Mutations in a minibinder designed against flavodoxin

Target, flavodoxin: MAKILIVYASQTGRTERMAGAVADGARAVEGAEVVLKRASDAGLGDLLAADGVAFGTPENFGYMSGLLKDFFDRTYAGAEGKVFRKPYVLFVSAGNDGTGAVKAVERIAVGYKFKKVQEPVISRGNPTEEVLERCRELGGVLAAGCGMGIY

Starting binder: QEDDDDDDEDIEEMVREVEKLPDYGFNEATAYALIALIKVTKFTKKEFKKLRKKLRKQKRKMKRKRR

This is the structural model for those sequences.
């Protein structure tokens, strides 16, 4: 069975809606256990226990939310050597771009030696139903991939 | 090109195999997630064979549970 951690930062609720959709998609996969937490409530123990991780953030000034960055700052030293090739996916809420936040998270993920297993989902503006469906797929694919031992 | 064509047909066959799993009681949402995973993932031939073996093992388990 697969334990999926979803860690997100959200200020306006847009990223939270995307995180909910990711969680819904993962939960629909039989045998998936989902841990959904705001970045401020998540820690190293959550990260180490997960078989796969989804990170979510708004793009603030071309970068990730400081709250998600704080999660990385708190967990990096303890995760070193313990998360090799752990699969991750990424979702971003932006006004009109999102690629800066994507690049920022992906750069950190290389440092952790996480494995990128899907292209990120970027919502521009209020999340549409199409974007939320992509988020459900993102979560479901992560859970299924971990559950089958593919990831 | 010929090798690429063979890989595409193998992927399509594996998708068809997963599409039939709900007939044996496999969770439908999980089957759809696996189909999506198969379509978006660039498998090596070794990874593809490993996945196919896992799916066939799952199908055998589902057939036994129906009894």

All structures and effects on binding described here are predicted by computation, and none has been measured.

(1) The first candidate, N27D/L37H/K54Y, comes out far behind the starting design in the prediction. Originally, binder loop residue N27 rests against target E30, L37 in helix 2 meets target V141 and Y151, and K54 in helix 3 hydrogen-bonds to the backbone of target M148. The mutant cannot be placed reliably on the target. A polar histidine may suit the hydrophobic surroundings of L37 poorly, but its effect cannot be separated from the others.

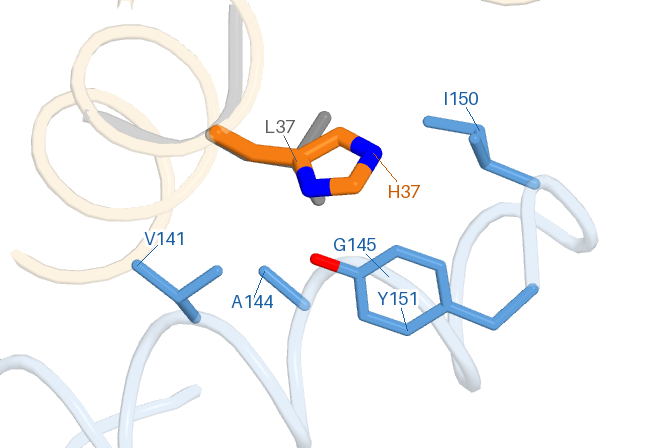
L37H overlaid on the earlier pose near target V141 and Y151, with the old side chain gray, the new one orange and target residues blue. These views use one predicted model apiece and draw its polar contacts as dashes; the text goes by what most predictions agree on, which may be fewer bonds.

(2) A29L/L37R/K50E is expected to reduce affinity sharply. In the current lead, still the starting design, A29 sits against target A28 and K50 only grazes target G149. No dependable binding mode emerges for the candidate. Arginine at binder position 37 would bring a charge against target V141 and Y151, and leucine at 29 might crowd a close approach, so either could contribute.

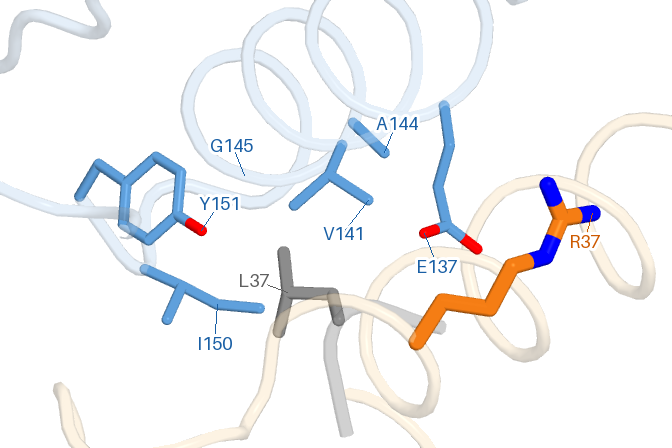
L37R superimposed on the earlier pose, with target E137, V141, A144 and Y151.

(3) With N27Y/L37V/L55F, the modelled interface deteriorates severely. All the replaced binder residues touch the target, including L55, which lies against target M148, and the new contacts are too uncertain to describe. Valine keeps position 37 hydrophobic but has a shorter reach and lower helix propensity than leucine, while the added rings need more room. Any of these changes could spoil the fit.

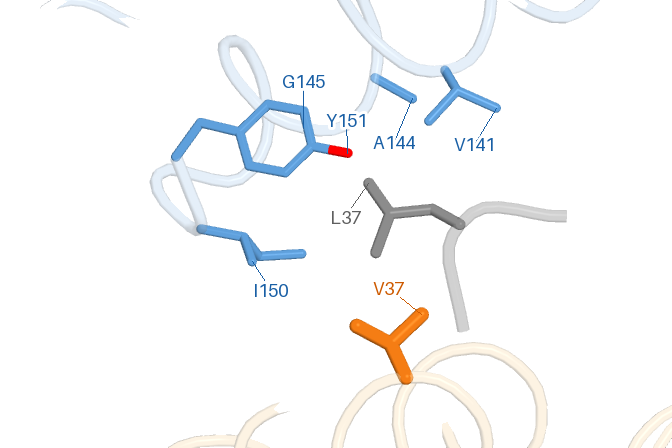
L37V placed on the earlier pose beside target V141, A144 and Y151.

(4) L51V leaves predicted affinity essentially unchanged. Leucine at this position in binder helix 3 contacts I150 in a target loop, and valine does the same. The smaller hydrophobic side chain appears sufficient but offers no evident advantage, so the starting design remains the current lead.

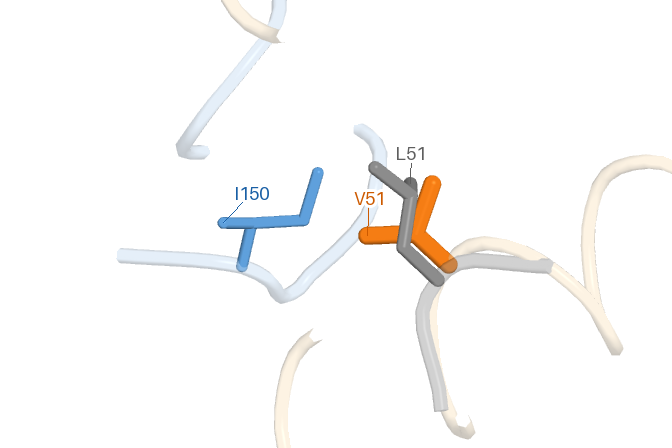
L51V next to target I150.

(5) The predicted effect of N27K/K46A/K65R is strongly negative. Binder K46 and K65, both in helix 3, have no persistent target contact, whereas N27 touches target E30. Although a lysine near that glutamate might seem favorable, the candidate has no well-defined bound position. The contacts do not explain the loss or show which mutation causes it.

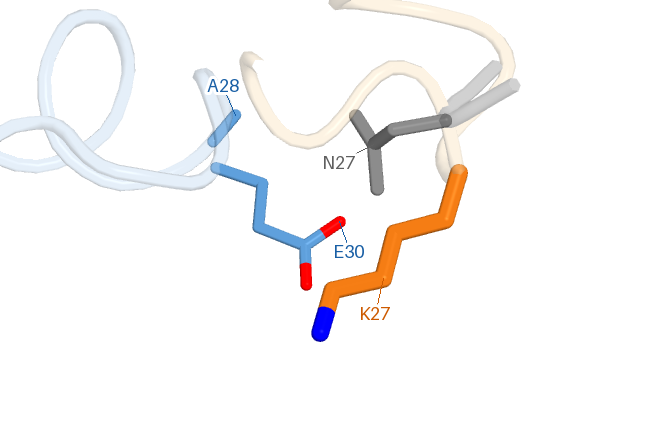
N27K near target A28 and E30.

(6) T30F, on its own, is expected to reduce affinity greatly. T30 in binder helix 2 nestles against target V29 and hydrogen-bonds to the backbone of target E30. With phenylalanine there, the binder no longer docks convincingly. The likely reason is that this target loop suits a small, polar partner, whereas the ring adds considerable bulk and has no hydroxyl group.

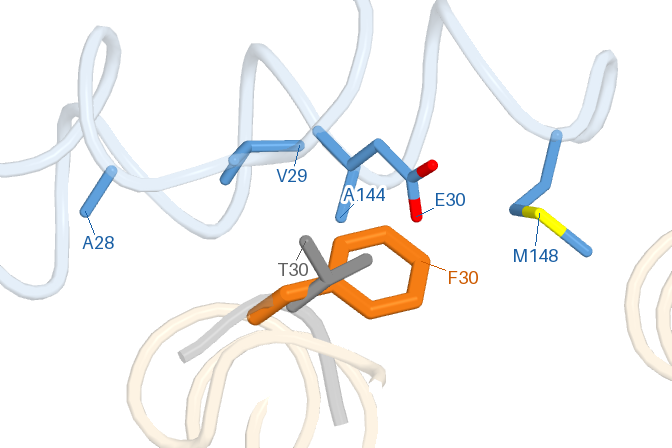
T30F with target A28, V29, E30, A144 and M148.

(7) A29L/A33L/L55A falls far behind the current lead in the prediction. The alanines of binder helix 2 face target A28 and G140, respectively, and binder L55 leans on target M148. The candidate thus adds bulk where the helices approach closely and removes hydrophobic surface from helix 3. Without a trustworthy model of the complex, crowding and lost packing both remain possible explanations.

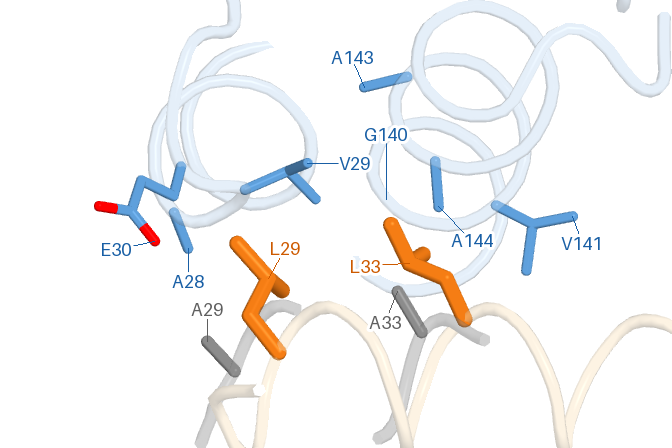
A33L and A29L overlaid on the earlier pose, with target A28, V29, G140 and A144.

(8) For A36P/L37P/K50L, the modelled interface deteriorates drastically. Binder A36 and L37 normally lie against target E137, V141 and Y151, with K50 at the margin, but the mutant finds no reliable placement. Proline lacks the backbone amide hydrogen that a helix needs, so consecutive prolines probably disrupt helix 2. A contribution from K50L cannot be excluded.

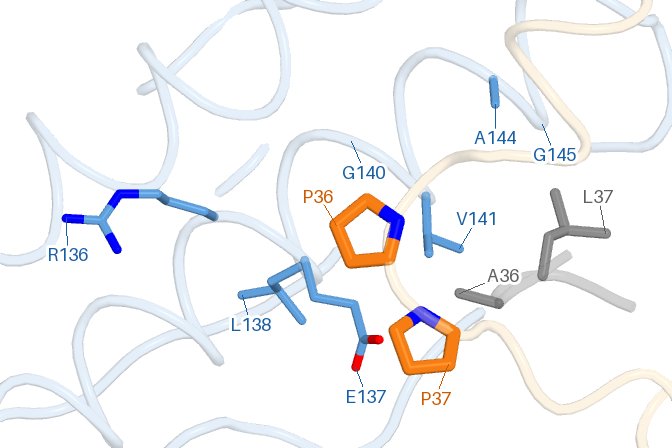
L37P and A36P set on the earlier pose, alongside target E137, G140, V141 and A144.

(9) A33Y is expected to enhance affinity. Where alanine in binder helix 2 reaches only target G140, tyrosine extends across target G25, R136, E137, G140 and V141, although binder L34 loses its contact with target A144. Glycines leave shallow, open patches on helices, and a flat ring plausibly covers this surface better than a methyl group. Position 33 can therefore accept bulk, despite the result of candidate 7. This candidate becomes the current lead.

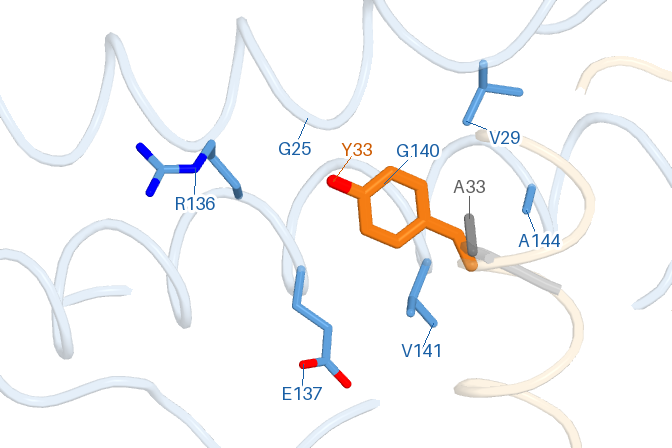
A33Y among target G25, R136, E137, G140 and V141.

(10) Adding A36K makes no appreciable difference to the prediction. In the current lead, A36 of helix 2 only brushes target E137 and V141, while lysine lies along E137 and forms a salt bridge with it. The attraction may be offset by the cost of desolvating the charges and restraining a flexible side chain. The mutation is not kept.

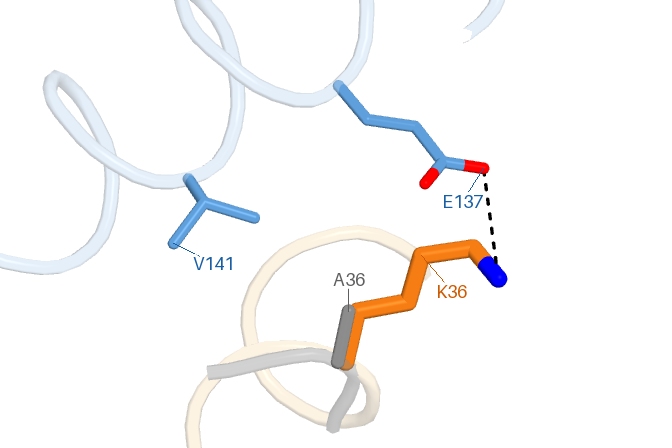
A36K beside target E137 and V141.

(11) A36L/L51V/L55D has a large negative predicted effect. Beforehand, binder A36 and L55 make only glancing contacts and L51 meets target I150; afterwards, the bound arrangement is unresolved. Since L51V alone is neutral in candidate 4, suspicion falls on the other mutations. Aspartate at 55 is a weak helix former and would put a charge near hydrophobic target M148, while leucine at 36 may fit poorly beside target E137.

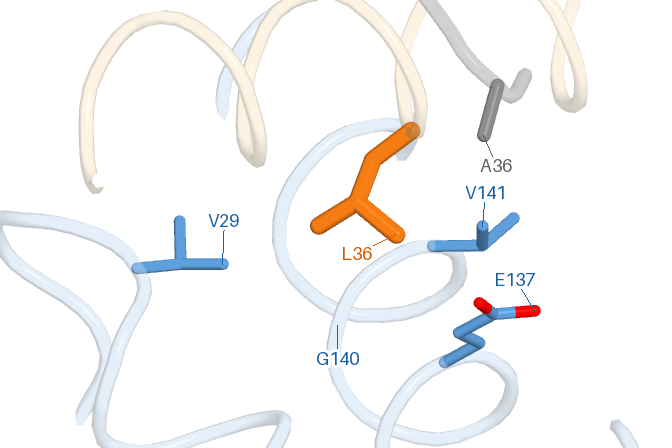
A36L with target V29, E137, G140 and V141.

(12) With R16A/V40T/L51V, the modelled interface improves. V40 in binder helix 2 has no lasting target contact, but the similarly sized threonine hydrogen-bonds to target Q118. The adjacent binder loop residue T41 gains hydrogen bonds to target Q118 and Y151, and binder F43 regains contact with target I150, while binder Y33 loses target V141. Binder V51 still touches I150, and position 16 in helix 1 makes no sustained contact in either form. The new polar contacts are a plausible source of the gain, though no candidate isolates V40T. All three mutations join A33Y in the current lead.

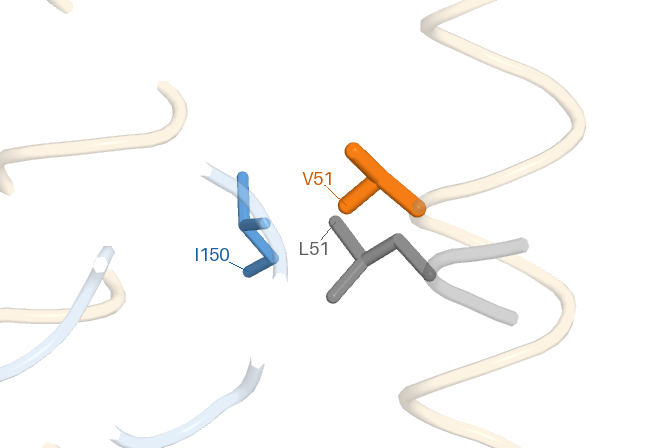
L51V shown with target I150.

(13) L37I comes out behind the current lead in the prediction. Isoleucine preserves the contacts with target V141 and Y151 and adds target A144. However, binder Y33 exchanges target G25 and R136 for V29 and V141, and binder A36 loses target E137. Branching close to the backbone may shift the seating of helix 2, so that even this conservative mutation costs more among its neighbors than it gains locally.

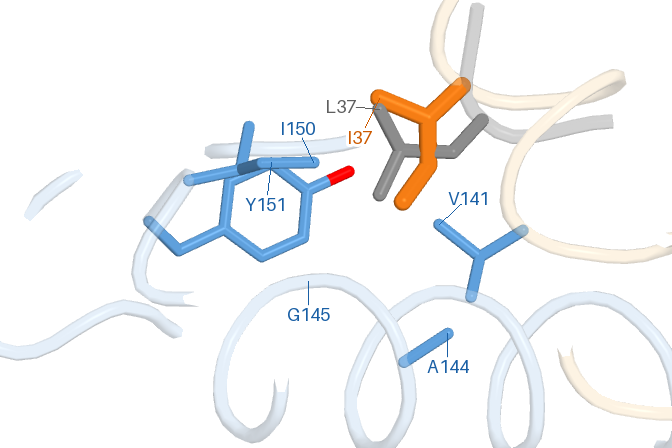
L37I facing target V141, A144, I150 and Y151.

(14) The predicted effect of D4E is neutral. Neither aspartate nor glutamate at this position in binder helix 1 engages the target consistently. Lengthening a side chain outside the interface while retaining its charge would be expected to matter little, and the current lead is unchanged.

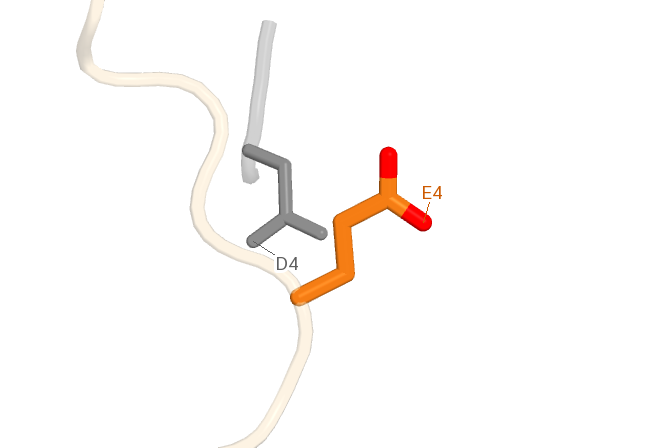
D4E with the old binder overlaid on the new pose and no target residue near enough to draw.

(15) A36K, now on the lead from candidate 12, comes out about level in the prediction. Binder A36 already contacts target E137 here; lysine maintains that contact and adds a salt bridge, and binder Y32 gains a hydrogen bond to the same glutamate. As in candidate 10, extra polar contacts at E137 bring no clear benefit, perhaps because water competes well for them. Alanine is retained.

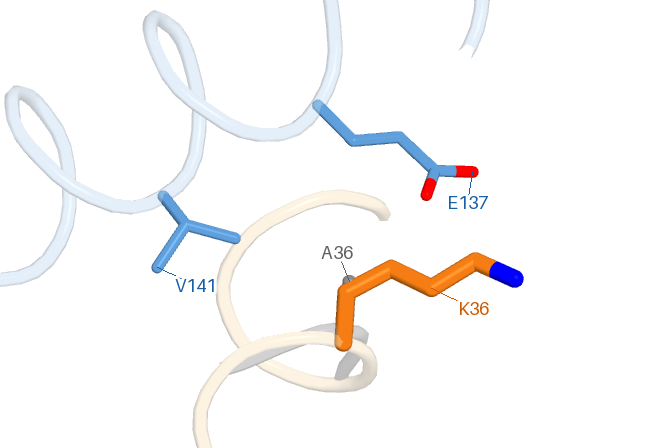
A36K near target E137 and V141.

(16) L37I/T41Q/Q58K is expected to reduce affinity substantially. Binder I37 touches target V141, A144, I150 and Y151, but binder Y33 shifts and A36 disengages just as in candidate 13. Glutamine at binder position 41 keeps a hydrogen bond to target Y151, yet loses the packing against that ring and the bond to target Q118. Position 58 in helix 3 contacts target M148 with either side chain. The drop exceeds that of L37I alone, which may reflect the poorer fit at 41, although Q58K could also contribute.

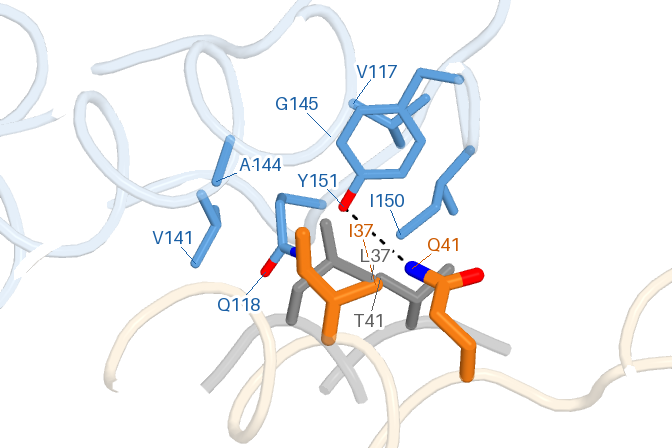
L37I and T41Q with target Q118, V141, A144, I150 and Y151.

The best design overall is candidate 12, which carries R16A/A33Y/V40T/L51V. It comes out far ahead of the starting design in the prediction, and its interface is modelled with confidence.

Final binder: QEDDDDDDEDIEEMVAEVEKLPDYGFNEATAYYLIALIKTTKFTKKEFKKVRKKLRKQKRKMKRKRR

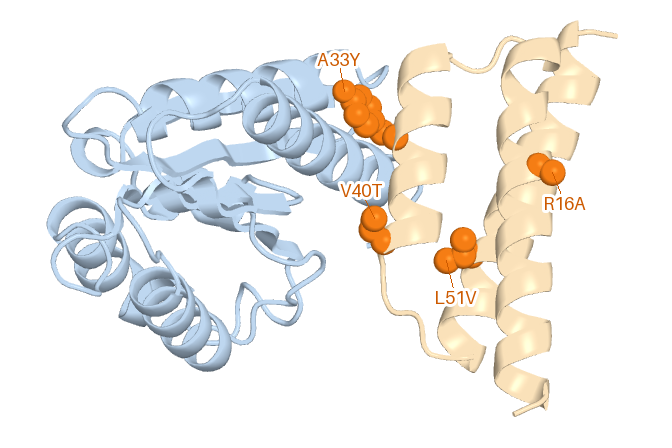
The final complex, with flavodoxin pale blue, the binder pale orange and the side chains that differ from the start as orange spheres.

Against flavodoxin, the predictions favor an interface centered on binder helix 2. It calls for a small hydrogen-bonding threonine at 30 against target V29 and E30, tyrosine at 33 over the surface around target G25 and G140, and leucine at 37 against target V141 and Y151. Threonines at binder 40 and 41 provide polar partners for target Q118 and Y151, though their individual value is untested. Binder F26, L34, F43 and V51 supply hydrophobic cover for target M148 and I150, with leucine and valine about equally acceptable at 51.

The predictions most directly disfavor phenylalanine at binder position 30 and isoleucine at 37. Every other replacement of L37, every replacement of N27 or L55, and prolines in helix 2 also fare poorly, but these are tried only in combinations. A salt bridge from binder position 36 to target E137 is tolerated without any expected gain in affinity.